Side-chain changes in a minibinder for a bacterial NAD(P)-binding domain

The starting design was a 73-residue helical minibinder set against a bacterial NAD(P)-binding domain-containing protein.

Target sequence: MGIKFSLNRPENLQVSLIEIGETHETHWRKEDTMKITIIGGSKGTGAHVGAAALQAGDEVTVLSRSGDVPGVVRSVVGSATDSAAVGKAIAGADAVVVTVGGAKGVENQRATVTRTVIAAMKEAGVRRLIVQSSLGAGDSASQLPAPLNLITPIVLAKPLADHNEQEAAVEKSGLDWTIVRPSGLSDKPATGEVKALEADQDGKLGGSISRADLAAYMLAAVTDQSTFRKAIGVSSR

Starting binder sequence: MKINVEAFGLPPKDEKFLKRMVKELEEAKSFKEMKEIISDFYDEYGNLAPAEFIVIIYFLINKGIKLLLKDLQ

Here is the predicted structure of the unmutated complex.
């Protein structure tokens, strides 16, 4: 019987679901708290991701050195290069979001943290990884508007090298990863609209994205299988 | 000429960071130091937006080329 419908694909189990009509998917439709761990979640884009996730009803764990996070999140205090702290933060997570930046005097912090996170995710059996990179990383400089596309490789060579190593580690991880490459970051209010270009798409992005728009995009990507194993440049509209 | 950072109309935190970058670039004594300042700002602030690139282009044209040529000599 009829459940077929919303059914309604071979791999779709709703045919088993005549009792299933109840808009059976309503019960199945988990409203569903995602368990999201944010590495670098105490400030900047990471704090915006945490706030957006809490507003969506998700459980949030933040790993930070300070421990100074909103009281509604689970806080793990520690270095993002400490395998034990990272393992504690990601235990039981549905997804991990990495938003770490660089630090003065520290070589390749983004890549080092990201490698630590990947190793801990494999150990814990956590597969969904969202990483904040940058436009200009990999093959993405051409998506920046002129003259940014020419200036960026010259003046930002050092941080872009870190992002390139970070992206290489992600691409080799075997995880269900997404690399998000934001344009210039801003504290302007969210526009609610993000332009996105995959790495192999022609076109140009705008010069900036608000941290709130970036965070909303990264959070939406957690459950969006169309973003799996892609590097995606983003700007606010 | 002085850069009027307030003319960009940036959010307060963005403006504060850009004012700091301007001050550090004004004090830079080598092209290497200018690149380090820009990289350090990126590491702390995040990816640079158009207002920051306008400032960077200004400093490259008015100061950076002279410092680069000095460093190469």
């Amino acid at each position: 019987m009829g459940i077929k419908f919303s059914l309604n694909r071979p791999e779709n189990l709703q045919v088993s679901l005549i009792e299933i009509g109840e808009t059976h998917e309503t019960h199945w439709r988990k409203e569903d708290t995602m368990k999201i761990t944010i590495i670098g979640g105490s400030k900047g884009t990471g704090a915006h991701v945490g706030a957006a996730a809490l507003q969506a009803g998700d459980e949030v764990t933040v790993l930070s050195r300070s421990g100074d996070v909103p009281g509604v999140v689970r806080s793990v205090v520690g270095s993002a290069t400490d395998s034990a702290a990272v393992g504690k933060a990601i235990a039981g997570a549905d997804a991990v979001v990495v938003t770490v930046g660089g630090a003065k005097g520290v070589e390749n912090q983004r890549a080092t943290v990201t490698r630590t996170v990947i190793a801990a995710m494999k150990e814990a059996g956590v597969r969904r990884l969202i990483v904040q990179s940058s436009l200009g990383a990999g093959d993405s400089a051409s998506q920046l508007p002129a003259p940014l596309n020419l200036i960026t490789p010259i003046v930002l060579a050092k941080p872009l090298a870190d992002h390139n190593e970070q992206e290489a580690a992600v691409e080799k991880s075997g995880l269900d990863w997404t690399i998000v490459r934001p344009s210039g970051l801003s504290d302007k209010p969210a526009t609610g609209e993000v332009k996105a270009l995959e790495a192999d798409q022609d076109g140009k992005l705008g010069g900036s994205i608000s941290r709130a728009d970036l965070a909303a995009y990264m959070l939406a990507a957690v459950t969006d299988q169309s973003t799996f194993r892609k590097a995606i440049g983003v700007s606010s509209r | 000429m002085k850069i009027n950072v307030e003319a960009f109309g940036l959010p307060p935190k963005d403006e504060k960071f850009l004012k700091r970058m301007v001050k550090e670039l004004e004090e830079a004594k080598s092209f290497k130091e200018m690149k380090e300042i820009i990289s350090d700002f990126y590491d702390e602030y995040g990816n640079l937006a158009p207002a920051e690139f306008i400032v960077i282009i200004y400093f490259l044209i008015n100061k950076g080329i002279k410092l680069l040529l000095k460093d190469l000599q």

The binder's second and third helices lay against a largely nonpolar helical stretch of the target, from Leu148 to His163. The loop between them and the binder's first helix met the target's Pro182 to Lys188 segment, while binder Asp14 and Asp43 formed salt bridges with target Arg211 and Arg110, respectively. All structures and outcomes were computed, with each edit judged from a predicted interface rather than by measurement. Each candidate was made from the running best and compared with it. Edits always refer to the binder.

1. The first candidate carried p.Ala49Tyr, at a loop residue resting on target Gly184. It was predicted to bind far worse. The tyrosine left Gly184 for target Leu185, Ser186, Lys188 and Ser208, hydrogen-bonding to Lys188. These additions did not explain the loss, though a bulky ring may have prevented the loop from sitting close to the glycine.

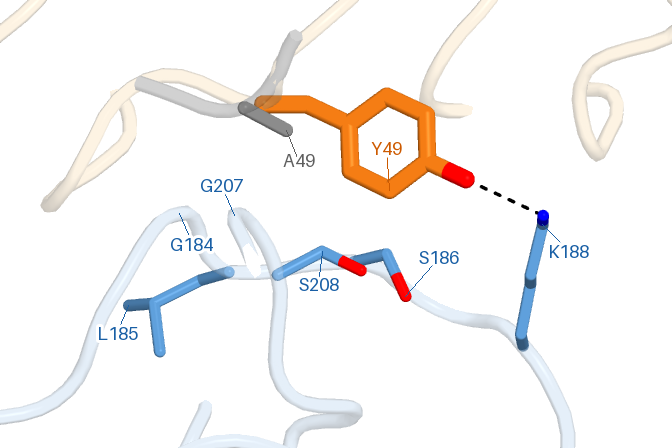
The p.Ala49Tyr site near target Gly184, Ser186 and Lys188, with the old side chain in gray, the new in orange and target residues in blue. In every panel, a dashed line is a polar contact in that particular model; a bond that most other predictions lack is treated as absent in the text.

2. The edit p.Ile38Val shortened a second-helix residue that packed against target Val155. Predicted binding was about the same. Valine kept the contact, suggesting that the extra carbon of isoleucine was dispensable.

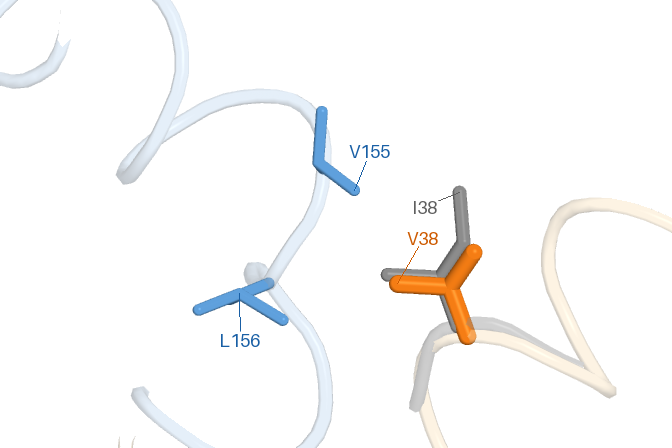
The p.Ile38Val site beside target Val155 and Leu156.

3. In p.Tyr42Phe, a second-helix ring lying against target Arg110, Leu156, Pro159 and His163 lost the hydroxyl that bonded to Ser134 and His163. The candidate was predicted to bind better and became the running best. Phenylalanine retained the packing, and binder Ile57 now reached target Ile151. The hydrogen bonds may not have repaid the cost of removing the hydroxyl from water.

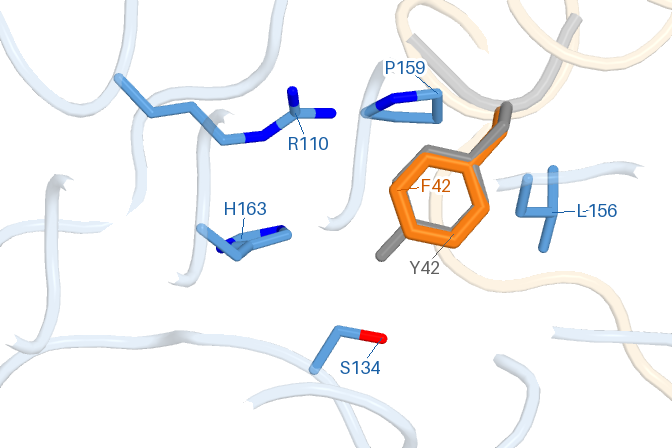
The p.Tyr42Phe site among target Arg110, Ser134, Leu156, Pro159 and His163.

4. Next came p.Asp40Trp + p.Phe42Tyr + p.Pro50Gly + p.Leu60Phe. Asp40 had grazed target Lys104, Phe42 occupied the site just described, and Pro50 and Leu60 in the third helix rested on target Gly207 and Val155, respectively. The combination was expected to hurt greatly. Trp40 packed on Lys104 and Tyr42 regained its hydrogen bonds, but Gly50 made only slight contact, Phe60 left Val155, and the binder's packing on target Ser186 and Asp187 loosened. Restoring tyrosine probably contributed, although the edits' shares could not be separated.

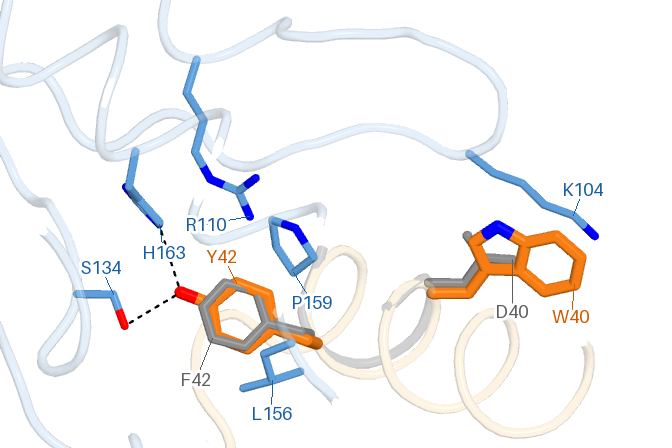
The p.Phe42Tyr and p.Asp40Trp sites with target Lys104, Arg110, Leu156 and His163.

5. With p.Phe42Arg, a charged chain replaced the ring lying against target Arg110, Leu156, Pro159 and His163. Worse binding was predicted. Arginine hydrogen-bonded to Ser134 and His163 and still touched Leu156 and Pro159, but brought positive charge close to Arg110. Repulsion and loss of the flat ring were plausible causes.

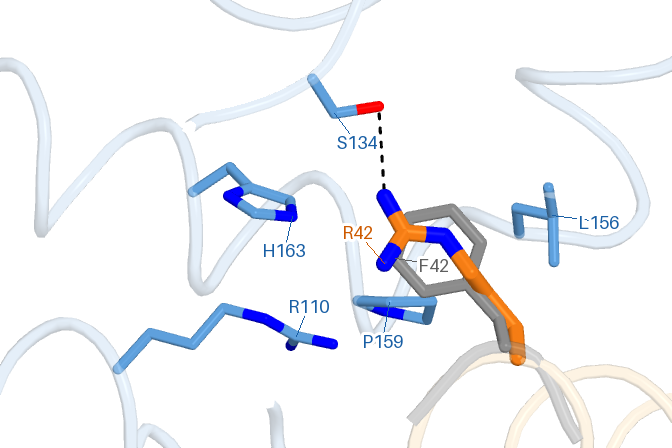
The p.Phe42Arg site with target Arg110, Ser134 and His163.

6. The edit p.Lys35Glu reversed the charge of a second-helix residue that brushed target Ile154 and Val155. This was expected to hurt. Glutamate made no lasting contact, and binder Ser39 lost its packing on target Pro159. Lysine's longer hydrocarbon stem may have suited this nonpolar edge better.

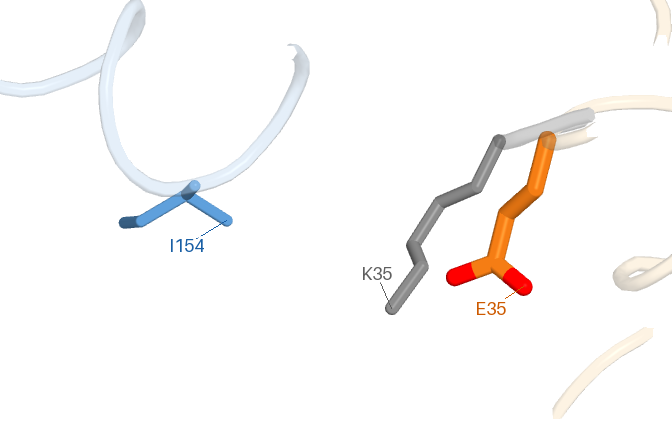
The p.Lys35Glu site near target Ile154.

7. In p.Asp43Ser, the altered second-helix residue had packed on target Gly102 and paired with Arg110. The candidate was predicted to bind worse. Serine stayed against Gly102 but lost the salt bridge, probably being too short to offer the arginine a substitute polar contact.

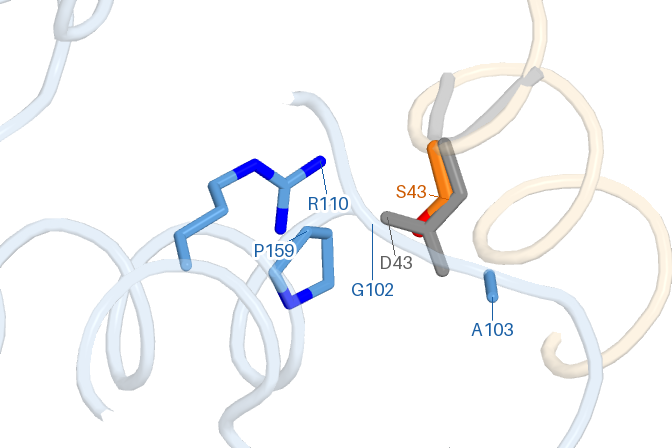
The p.Asp43Ser site beside target Gly102 and Arg110.

8. This candidate combined p.Lys13Leu + p.Lys35Leu + p.Ala49Glu + p.Leu60Gln. Lys13 had lightly touched target Asp187, and Lys35 the Ile154 and Val155 edge, while Ala49 sat on Gly184 and Leu60 on Val155. Predicted binding was far worse, and the binder could not be placed reliably. Enlarging Ala49 echoed the first candidate, but no single edit could be blamed.

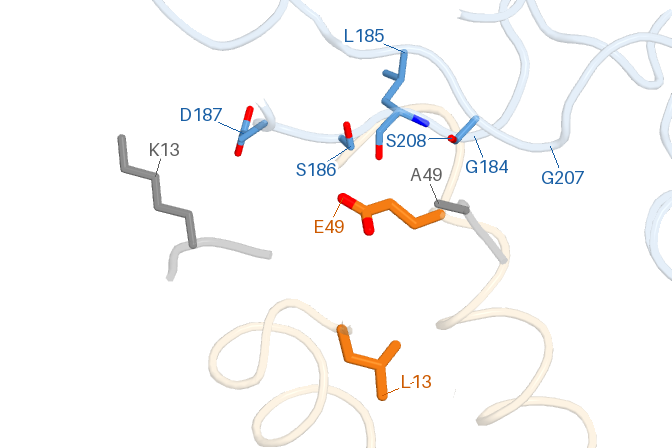
The p.Ala49Glu and p.Lys13Leu sites along target Gly184 to Asp187.

9. The set p.Asp14Gln + p.Ile38Gln + p.Ser39Met + p.Ile57Trp altered the aspartate that engaged target Ser186, Asp187 and Arg211, along with residues packing on Val155, Pro159 and Ile151, respectively. It was expected to hurt severely. No dependable arrangement of the complex emerged. Loss of the salt bridge, a mismatch in polarity or crowding could each have contributed.

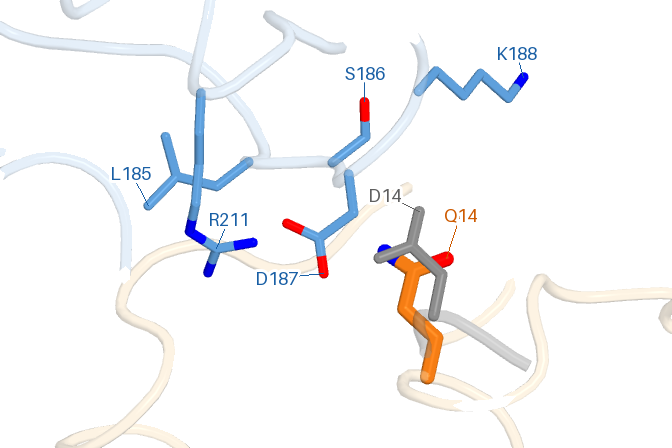
The p.Asp14Gln site with target Ser186, Asp187 and Arg211.

10. In p.Glu36Gln + p.Asp43Thr + p.Ala49Leu + p.Pro50Arg, Glu36 had no regular target partner, Asp43 met Gly102 and Arg110, and Ala49 and Pro50 lay on Gly184 and Gly207. Far worse binding was predicted, with the binder's position left uncertain. Removing the Arg110 partner while putting large side chains against target glycines offered a possible, unseparated explanation.

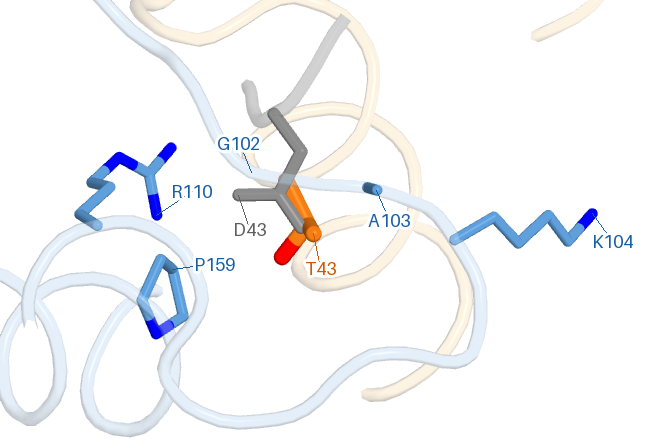
The p.Asp43Thr site near target Gly102 and Arg110.

11. The edit p.Asn47Pro replaced a loop residue that hydrogen-bonded to target Ser134 and the backbone of Pro182, Ser183 and Leu185, and packed on Ser183 and Gly184. It was expected to help, and the candidate became the running best. Proline gave up the side-chain hydrogen bonds, kept the main-chain bond to Leu185, and packed on Ser134 and Leu185. Binder Ile38 and Phe53 also gained contact with target Leu156 and Thr152, respectively. The ring may have stiffened the loop in a suitable shape while burying less polar surface.

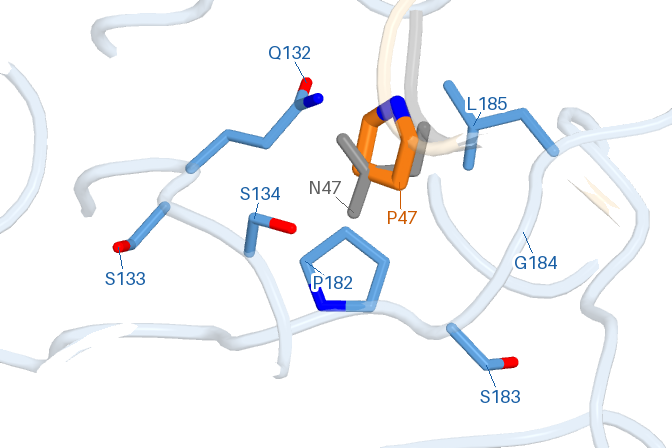
The p.Asn47Pro site with target Ser134 and Pro182 to Leu185.

12. The edit p.Lys16Arg fell on a first-helix residue without sustained target contact. It left predicted binding essentially unchanged. Arginine kept the charge and likewise stayed clear of the target.

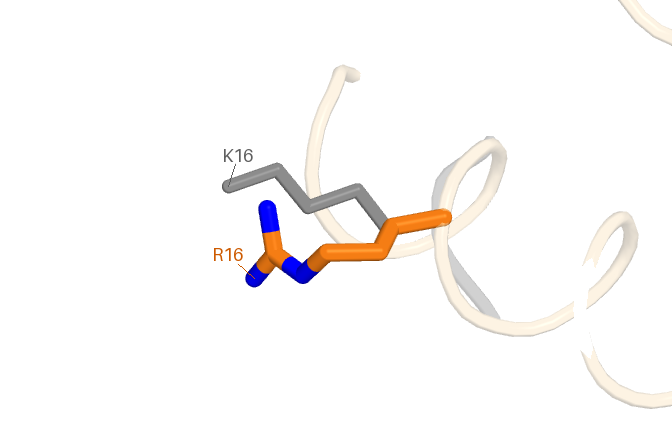
The p.Lys16Arg site, with no target residue near enough to be drawn.

13. With p.Phe42Leu, a branched aliphatic chain replaced the ring then touching target Arg110, Ser134, Leu156, Pro159 and His163. The candidate was predicted to bind far worse. Leucine reached only Leu156 and Pro159, and binder Ile38 lost Leu156. Hydrophobicity alone seemed insufficient, as the site apparently needed the length and flat face of an aromatic ring.

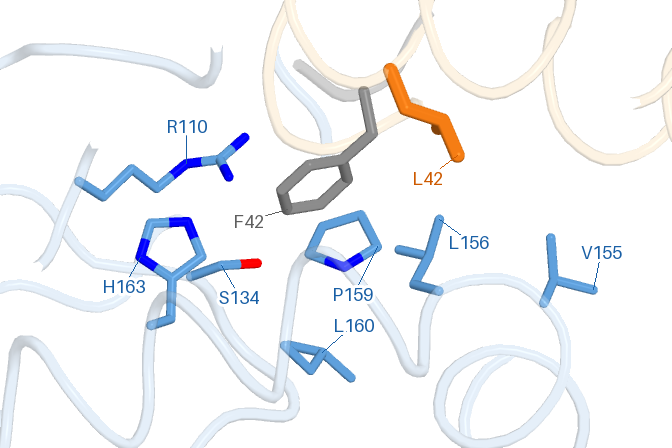
The p.Phe42Leu site among target Arg110, Leu156, Pro159 and His163.

14. In p.Lys66Pro, the altered residue lay late in the third helix, away from the interface. Little difference in binding was predicted. Proline also made no steady contact, and any disturbance to the helix apparently did not reach the binding face.

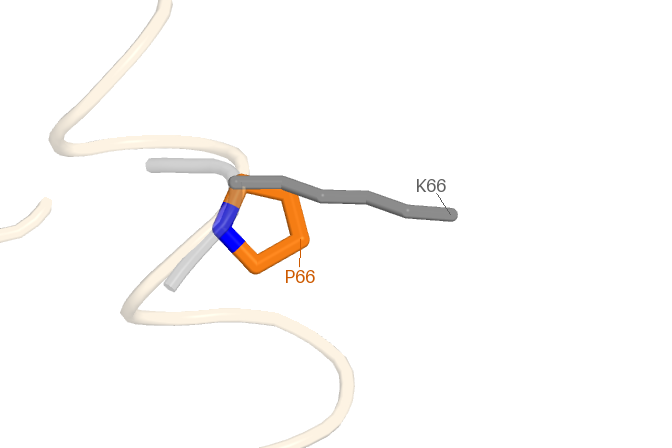
The p.Lys66Pro site, with no target residue within drawing range.

15. The edit p.Tyr45Gln changed a second-helix residue whose backbone hydrogen-bonded to target Arg211. It was expected neither to help nor to hurt. Glutamine only skimmed Leu185 and Arg211, suggesting that neither the ring nor that bond was essential.

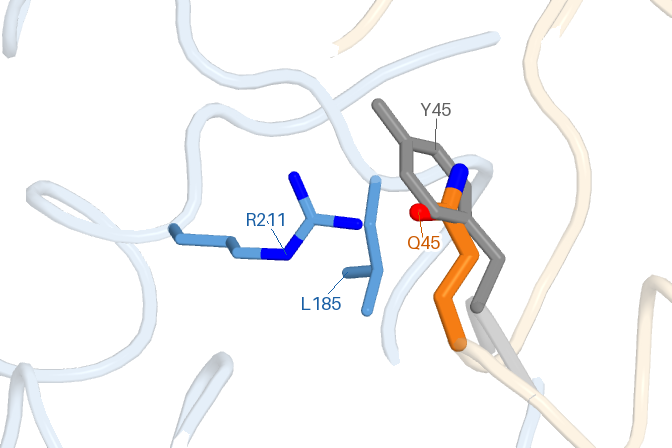
The p.Tyr45Gln site beside target Leu185 and Arg211.

16. With p.Asp43Asn, an amide replaced the carboxylate paired with target Arg110, at a residue that also packed on and backbone-bonded to Gly102. Predicted binding held roughly level. Asparagine preserved the Gly102 contacts and hydrogen-bonded to Arg110. Taken with the serine result, this suggested that reaching the arginine mattered more than carrying a charge.

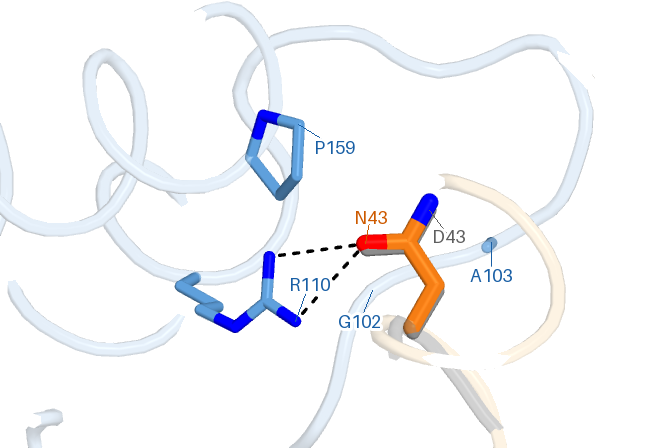
The p.Asp43Asn site with target Gly102 and Arg110.

17. This candidate joined p.Tyr45Gln + p.Leu48Tyr + p.Phe53Trp + p.Lys66Pro. Tyr45 had backbone-bonded to target Arg211, loop residue Leu48 touched Leu156, third-helix Phe53 packed on Leu148, Ile151 and Thr152, and Lys66 had no target partner. It was predicted to bind better and became the running best. Trp53 spanned Leu148, Ile151, Val155 and Leu156, Gln45 hydrogen-bonded to Arg211, and Tyr48 made only glancing contacts. Binder Lys35 settled onto Ile154 and Val155, and Ser39 bonded to the Val155 backbone, while Phe42 lost Arg110 and Ser134. Because the edits at 45 and 66 were neutral alone, wider nonpolar coverage by tryptophan was an attractive explanation, but no variant isolated it.

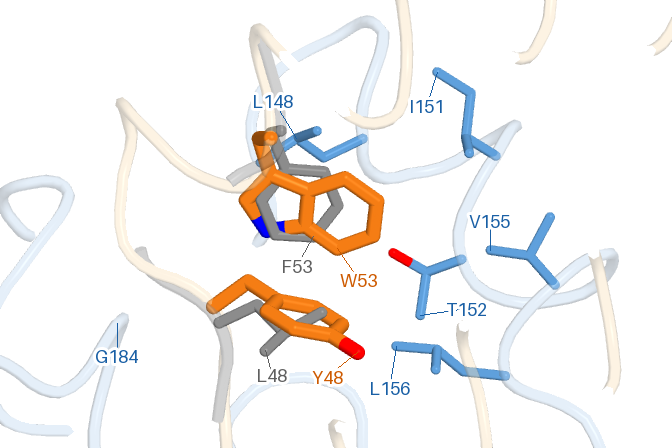
The p.Phe53Trp and p.Leu48Tyr sites with target Leu148, Ile151, Val155 and Leu156.

That candidate was the best overall, carrying p.Tyr42Phe + p.Tyr45Gln + p.Asn47Pro + p.Leu48Tyr + p.Phe53Trp + p.Lys66Pro. Its interface was modelled with confidence, and it was predicted to bind far better than the starting design.

Final binder sequence: MKINVEAFGLPPKDEKFLKRMVKELEEAKSFKEMKEIISDFFDEQGPYAPAEWIVIIYFLINKGIPLLLKDLQ

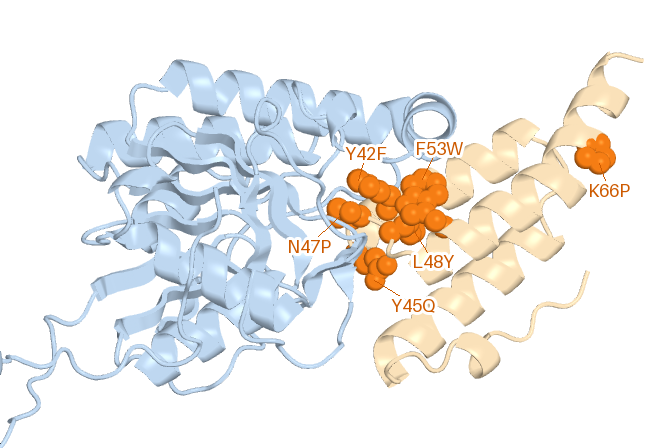
The final complex, with the target in pale blue, the binder in pale orange and the side chains differing from the start as orange spheres.

For this target, the predictions favored nonpolar coverage of the Leu148 to His163 stretch, centred on phenylalanine at binder position 42. Aliphatic residues at 38, 57 and 60 flanked a large aromatic at 53, though tryptophan there was favored only in combination. Along the target's Pro182 to Lys188 segment, they favored proline at binder position 47 and a small residue at 49. At the edges, they favored aspartate or asparagine at 43 to reach target Arg110, and lysine over glutamate at 35. Binder Asp14 kept its salt bridge to target Arg211 but was never tested alone. The changes predicted to hurt, and so best avoided, included tyrosine, arginine or leucine at 42, serine at 43, and bulk against target Gly184, even where they added hydrogen bonds.